A nanobody against a pentapeptide repeat protein

The binder covers a run of neighbouring strands and adjoining loops on its target, a pentapeptide repeat-containing protein from Eubacteriales. This surface mixes polar and charged side chains with a few hydrophobic ones. Everything said here about structures and binding comes from computational prediction, not measurement.

Target sequence: MNQEEFEKKLLEGVKDFRKCNFKRMEIIEKDLSGCNFEQASFEFCKFESLNLRELCMRGANLYCCNLSRLKVNGGDWRGVRIADSRMSEKRENRWTDFPRPLDFESQIQKCDFKNVNIQMCNIHSHIMNCVFQNVDFEHSDLRRSHFWQVMIKNSKMQRVNLQEMSFTGTITNSLLRESDFRASLIQNSYINKCDMLGGRYRNALIRNVKMERDAIDRSFELAIKENIRYQNVENKGAILREL

Starting nanobody: QVQLQESGGGLVAAGGSLRLSCAASGNTDRINVMGWYRQAPGKERELVASIILSGITKYADSVKGRFTISRDNAKNTVYLAMASLKPEDTAVYYCAAILFGSAYYDPSNPASYAYWGQGTQVTVSS

Folding the sequences together gives this model.
Amino acid sequence: MNQEEFEKKLLEGVKDFRKCNFKRMEIIEKDLSGCNFEQASFEFCKFESLNLRELCMRGANLYCCNLSRLKVNGGDWRGVRIADSRMSEKRENRWTDFPRPLDFESQIQKCDFKNVNIQMCNIHSHIMNCVFQNVDFEHSDLRRSHFWQVMIKNSKMQRVNLQEMSFTGTITNSLLRESDFRASLIQNSYINKCDMLGGRYRNALIRNVKMERDAIDRSFELAIKENIRYQNVENKGAILREL
Amino acid sequence: QVQLQESGGGLVAAGGSLRLSCAASGNTDRINVMGWYRQAPGKERELVASIILSGITKYADSVKGRFTISRDNAKNTVYLAMASLKPEDTAVYYCAAILFGSAYYDPSNPASYAYWGQGTQVTVSS
Repeated sequence: MNQEEFEKKLLEGVKDFRKCNFKRMEIIEKDLSGCNFEQASFEFCKFESLNLRELCMRGANLYCCNLSRLKVNGGDWRGVRIADSRMSEKRENRWTDFPRPLDFESQIQKCDFKNVNIQMCNIHSHIMNCVFQNVDFEHSDLRRSHFWQVMIKNSKMQRVNLQEMSFTGTITNSLLRESDFRASLIQNSYINKCDMLGGRYRNALIRNVKMERDAIDRSFELAIKENIRYQNVENKGAILREL
Repeated sequence: QVQLQESGGGLVAAGGSLRLSCAASGNTDRINVMGWYRQAPGKERELVASIILSGITKYADSVKGRFTISRDNAKNTVYLAMASLKPEDTAVYYCAAILFGSAYYDPSNPASYAYWGQGTQVTVSS
């Protein structure tokens, strides 16, 4: 589907875009209310300045897409895959793919996600200046994603794969139980009222972080800790030694 | 909407101390950075100090070692403890906040701050 076809269908009130393929589309300030993009494919697309209510993105694929200034409220995003060329480099000879255009990186910036189901997703992206509120990430794979200036609150993040990710920002009043933080970096962050029991922390680096009213157990002992401040943390057996 | 209210300004002799407070009210849950700016007569507004939720601070060179910024995240309040005050510290002091999701994020750039207080006068006499 090309740009002109898509815009015409939107004007005609078409809502069903399941399994459609979109390449190099620019979806800017359009009304997508009630649209169904289940199993749709987006390659090198730009989504900008959209208010998205109850959008169905179940099983959609986003490759090297730019999501900017989106306000997402509700909707089913379960099984979404978001990837870019960095994922391709893990599967292919790096020299055969070099050089790549800079516009094929996945970016999610200045977005507000509220009341969204993002379970069982595979997301590898740069996520910058975003807010996630009452979002369900359970069982998602967020490995190697980069979170910069991100707020996550009132969210479900149990059993999430966060290996090799990086994070700056805040996580508040959220469930992180049994999530995998191995080889991740959390820095310059505030973690508050979070359940972090049963996680995996080998080679995780937690640096310049304040933790307040969180719950931790012995699993947290394996994290490498530099300049952490603890206040009213519920400690179920972790030995917390200053380095 | 966020409202910022400064307090604690006043007149003090050189070498003295003051403690400023700024309480945030309203929809405060998205506040990331809180900072103090000052504006002396005839000068542009300049950063004095800033602090993020994790407690990491930044200070202007002119106040390092004399001023201490701190914050109480539970009370949404930021403090500026000023010691060894000099006449050149005389200015209107403004509290300001940067939110998560802001288009700009640079504590040294006034354009990054979405909300500002009304200001409180600090006067240091010789």

Residues are numbered sequentially along each chain, without an antibody numbering scheme. At the start, the binder's CDR1 forms salt bridges from Asp29 to target Lys153 and from Arg30 to target Asp112. CDR2 lies against target Thr170, Asn188, Ser189, Tyr190 and Asn208, while CDR3 covers the area around target Gln149. Each candidate is made from the running best and compared with it.

1. S54Y, in CDR2, comes out far behind in the prediction. Binder Ser54 rests against target Ser189, but with tyrosine the model cannot place the nanobody reliably. A large, rigid ring may be hard to fit where a small side chain sat. The starting design remains the running best.

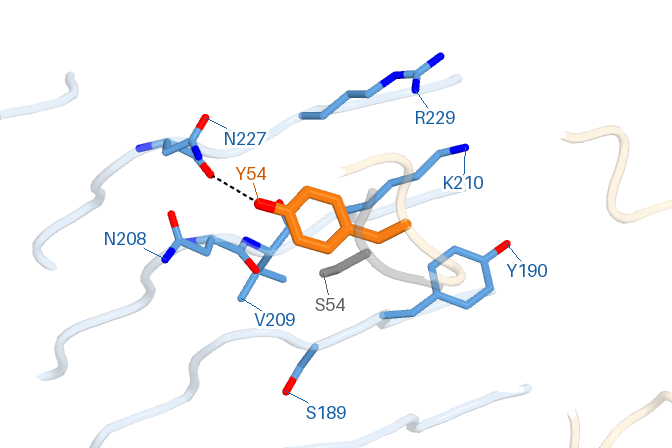
S54Y near target Ser189, Tyr190 and Asn208, with the old side chain gray, the new one orange and target residues blue. These views use one predicted model apiece and draw its polar contacts as dashes; only those that persist from model to model count as bonds in the text.

2. G55N, also in CDR2, is much less likely to bind, by the model. Binder Gly55 only grazes target Arg229, and the variant has no dependable docked position, so contacts do not explain the drop. The loop may need glycine's backbone freedom or its lack of a side chain. Gly55 stays.

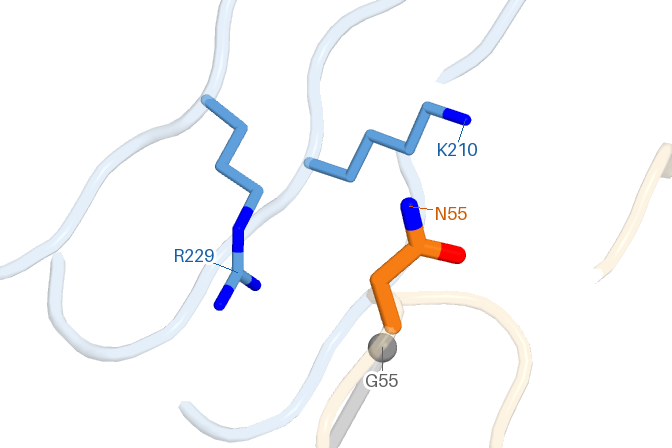
G55N with target Lys210 and Arg229.

3. For F100D, in CDR3, the predicted effect is strongly negative. Binder Phe100 lies against target Gln149, Val150, Met151, Gly169 and Thr170, whereas the aspartate version yields no trustworthy complex. A short, charged side chain probably cannot replace the ring's broad nonpolar contact and is costly to bury. The substitution is dropped.

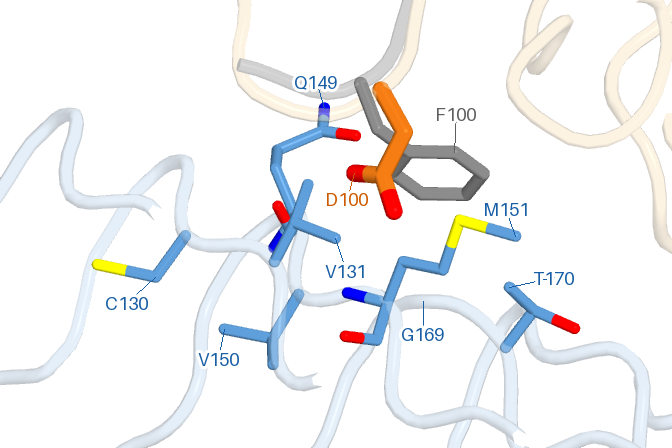
F100D laid onto the earlier design's pose, near target Gln149, Val150, Met151, Gly169 and Thr170.

4. D29S/G101A, changing CDR1 and CDR3 together, ranks far worse. Binder Asp29 forms a salt bridge with target Lys153, and binder Gly101 brushes target Asn129; after the change, the binder's placement is uncertain. Serine gives up the charge and alanine restricts the backbone, so either or both could be responsible. Neither is kept.

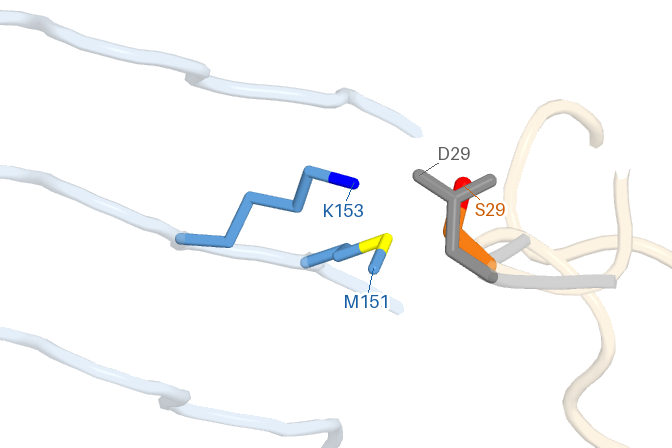
The D29S substitution laid onto the earlier design's pose, beside target Met151 and Lys153.

5. I56L, in CDR2, comes out ahead in the prediction. Binder Ile56 leans on target Asn208, while leucine makes only glancing contact with target Asn188. The contacts do not account for the gain, though moving the side chain's branch away from the backbone might suit the loop. This becomes the running best.

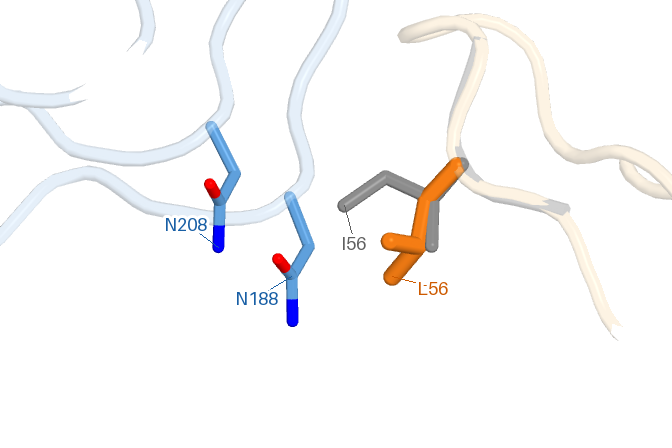
I56L with target Asn188 and Asn208.

6. F100Y, in CDR3, ranks worse. Tyrosine keeps the phenylalanine's contacts and adds hydrogen bonding to target Thr170, including its backbone, but binder Arg30 loses touch with target Met151. The new bonding may not repay that loss and the cost of taking a hydroxyl out of water. The running best keeps Phe100.

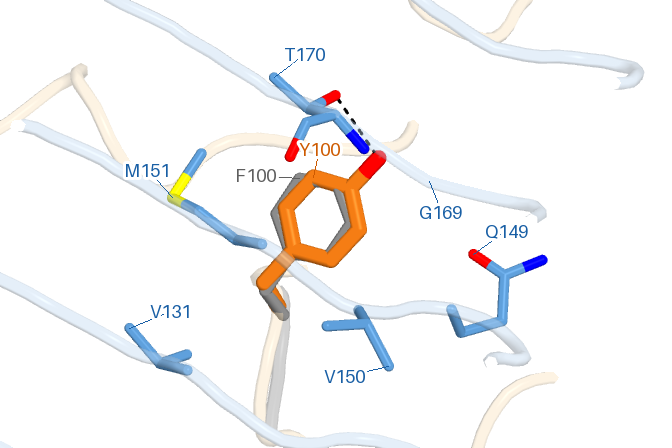
F100Y among target Val131, Gln149, Met151 and Thr170.

7. With A103E, in CDR3, the predicted effect is positive. Binder Ala103 simply touches target Lys110. Glutamate keeps that contact and forms salt bridges with both Lys110 and target Arg69, so its reach and negative charge appear well matched to this basic patch. The running best now carries I56L/A103E.

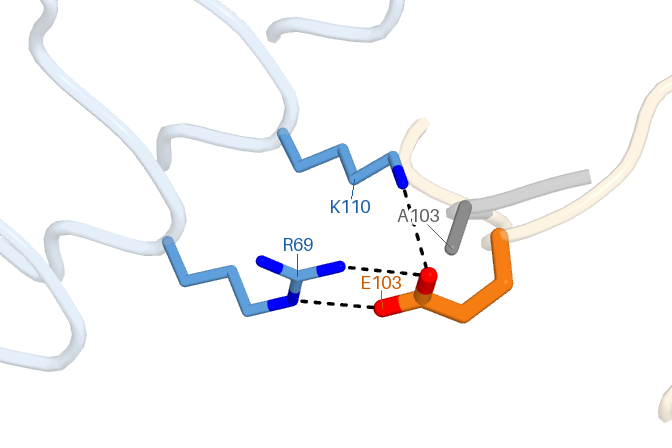
A103E with target Arg69 and Lys110.

8. F100Y/Y105T, both in CDR3, is more likely to bind, by the model. Binder Tyr100 again keeps the ring contacts and hydrogen-bonds to target Thr170. Binder Tyr105 lies against target Asn129, Trp148 and Gln149, while the smaller threonine retains only Gln149. The backbones of binder Gly101 and Ser102 gain hydrogen bonds to target Asn129, and binder Asn32 loses its bond to target Gln149. Removing bulk may let the loop settle against Asn129, but this comparison alone cannot divide the credit. Both substitutions join the running best.

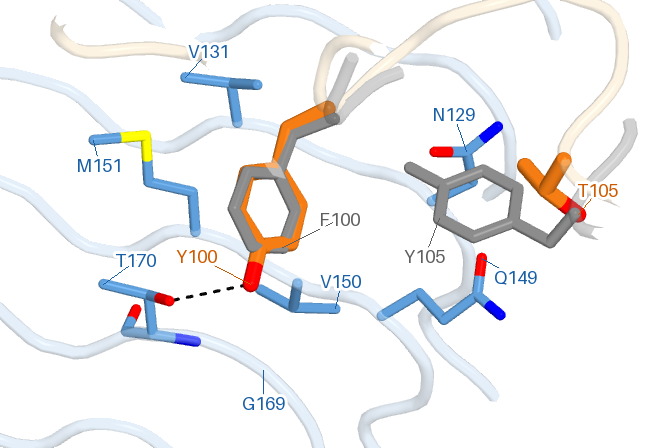
F100Y/Y105T near target Asn129, Gln149, Met151 and Thr170.

9. E103S, in CDR3, comes out behind in the prediction. Binder Glu103 has salt bridges to target Arg69 and Lys110, along with a backbone hydrogen bond to Lys110. Serine merely skims target Lys110 and Asn129, and is presumably too short and too neutral to hold the patch. Glu103 is retained.

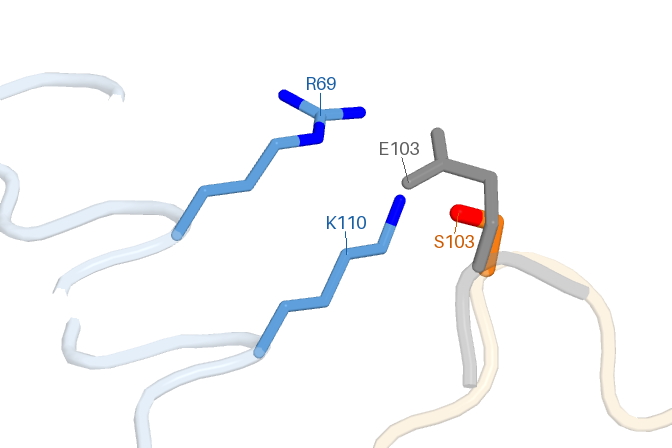
E103S with target Arg69 and Lys110.

10. S54Q, in CDR2, ranks about the same. Binder Ser54 now touches target Asn188 and Ser189. Glutamine keeps both and reaches target Asn208, hydrogen-bonding to its backbone, with no net predicted benefit. Since tyrosine fared so poorly in the starting design, this position may accept a flexible polar chain more readily than a bulky ring. Ser54 stays.

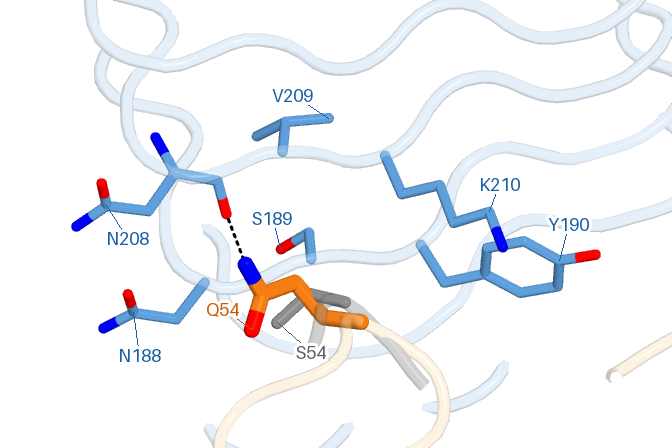
S54Q near target Asn188, Ser189 and Asn208.

11. E103Q, in CDR3, is less likely to bind, by the model. Glutamine is nearly the size of glutamate, yet the salt bridges to target Arg69 and Lys110 and the backbone hydrogen bond disappear, leaving only faint contact with Lys110. This suggests that charge matters here and that length alone is insufficient. The running best is unchanged.

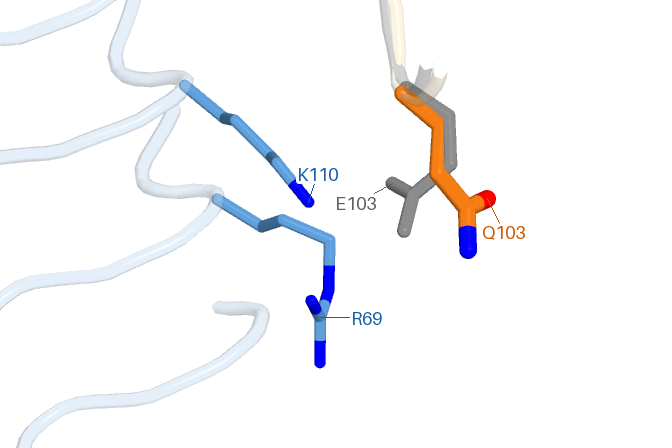
E103Q with target Arg69 and Lys110.

12. For E103S/Y104D, in CDR3, the predicted effect is negative. Binder Ser103 touches target Lys110 but lacks glutamate's salt bridges and backbone hydrogen bond, while binder Asn32 regains its bond to target Gln149. Neither tyrosine nor aspartate at binder position 104 contacts the target consistently. An acid one position along therefore does not seem to substitute for Glu103, and the pair is discarded.

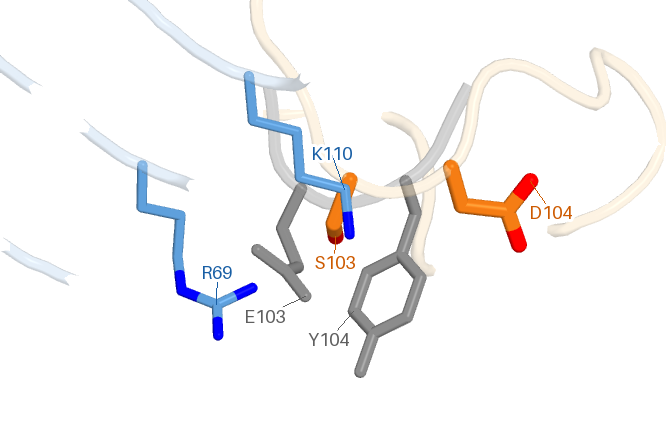
E103S/Y104D near target Arg69 and Lys110.

13. Y100F, in CDR3, comes out roughly level in the prediction. Phenylalanine keeps the ring contacts and gives up hydrogen bonding to target Thr170, while binder Asn32 recovers its bond to target Gln149. The hydroxyl thus looks dispensable. Because Thr105 is still present, this points to Y105T as the likelier source of the gain in candidate 8. The running best keeps Tyr100.

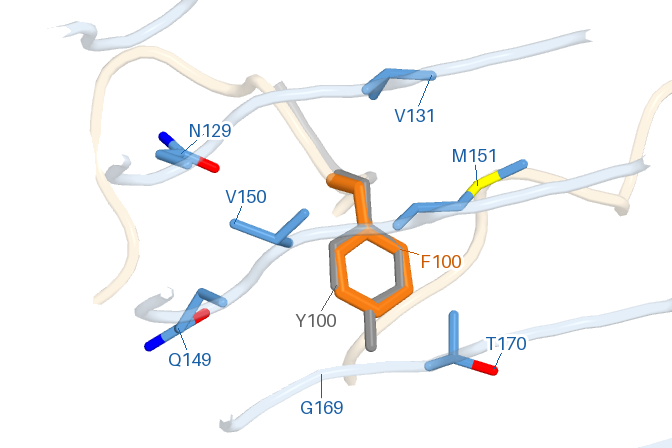
Y100F near target Gln149, Val150, Met151 and Thr170.

14. A114N, in CDR3, has a neutral predicted effect. Neither alanine nor asparagine at this binder position makes lasting contact with the target, so the added amide probably has nothing to offer the interface. Ala114 stays.

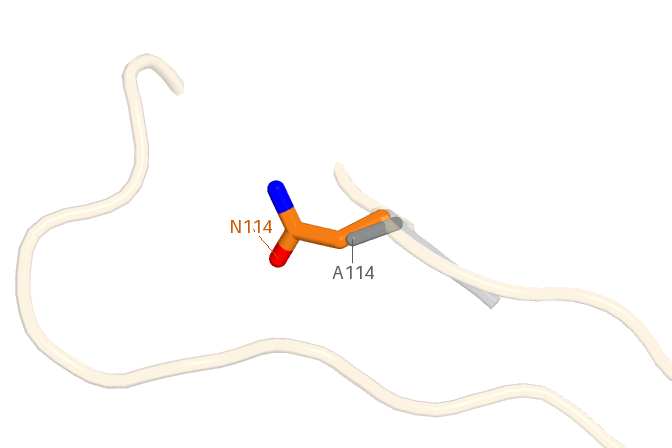
A114N, with no target residue close enough to be drawn.

The best design overall is candidate 8, carrying I56L/F100Y/A103E/Y105T. It ranks far better than the start, and its predicted interface is moderately confident.

Final nanobody: QVQLQESGGGLVAAGGSLRLSCAASGNTDRINVMGWYRQAPGKERELVASIILSGLTKYADSVKGRFTISRDNAKNTVYLAMASLKPEDTAVYYCAAILYGSEYTDPSNPASYAYWGQGTQVTVSS

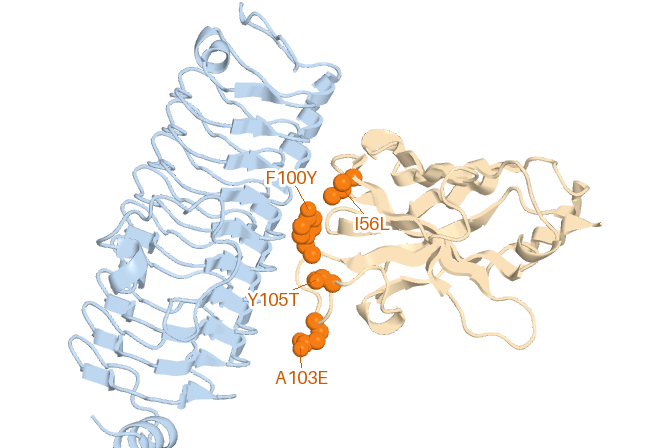
The whole final complex, with the target pale blue, the binder pale orange and the side chains that differ from the start as orange spheres.

On this target, the predictions favor an aromatic ring at binder position 100, lying across target Gln149 to Met151, Gly169 and Thr170; phenylalanine and tyrosine serve about equally in the final setting. They favor glutamate at binder position 103, facing target Arg69 and Lys110, and apparently the smaller threonine at 105, with the CDR3 backbone bonding to target Asn129. In CDR2 they favor serine or glutamine at 54, glycine at 55 and leucine at 56. The best design also retains the salt bridges from binder Asp29 and Arg30 to target Lys153 and Asp112, and the contacts of binder Ile52, Leu53 and Asn73 around target Asn188 and Tyr190, though none of these is tested alone. The predictions argue against tyrosine at binder position 54, asparagine at 55, aspartate at 100, a neutral residue at 103, and the combination D29S/G101A.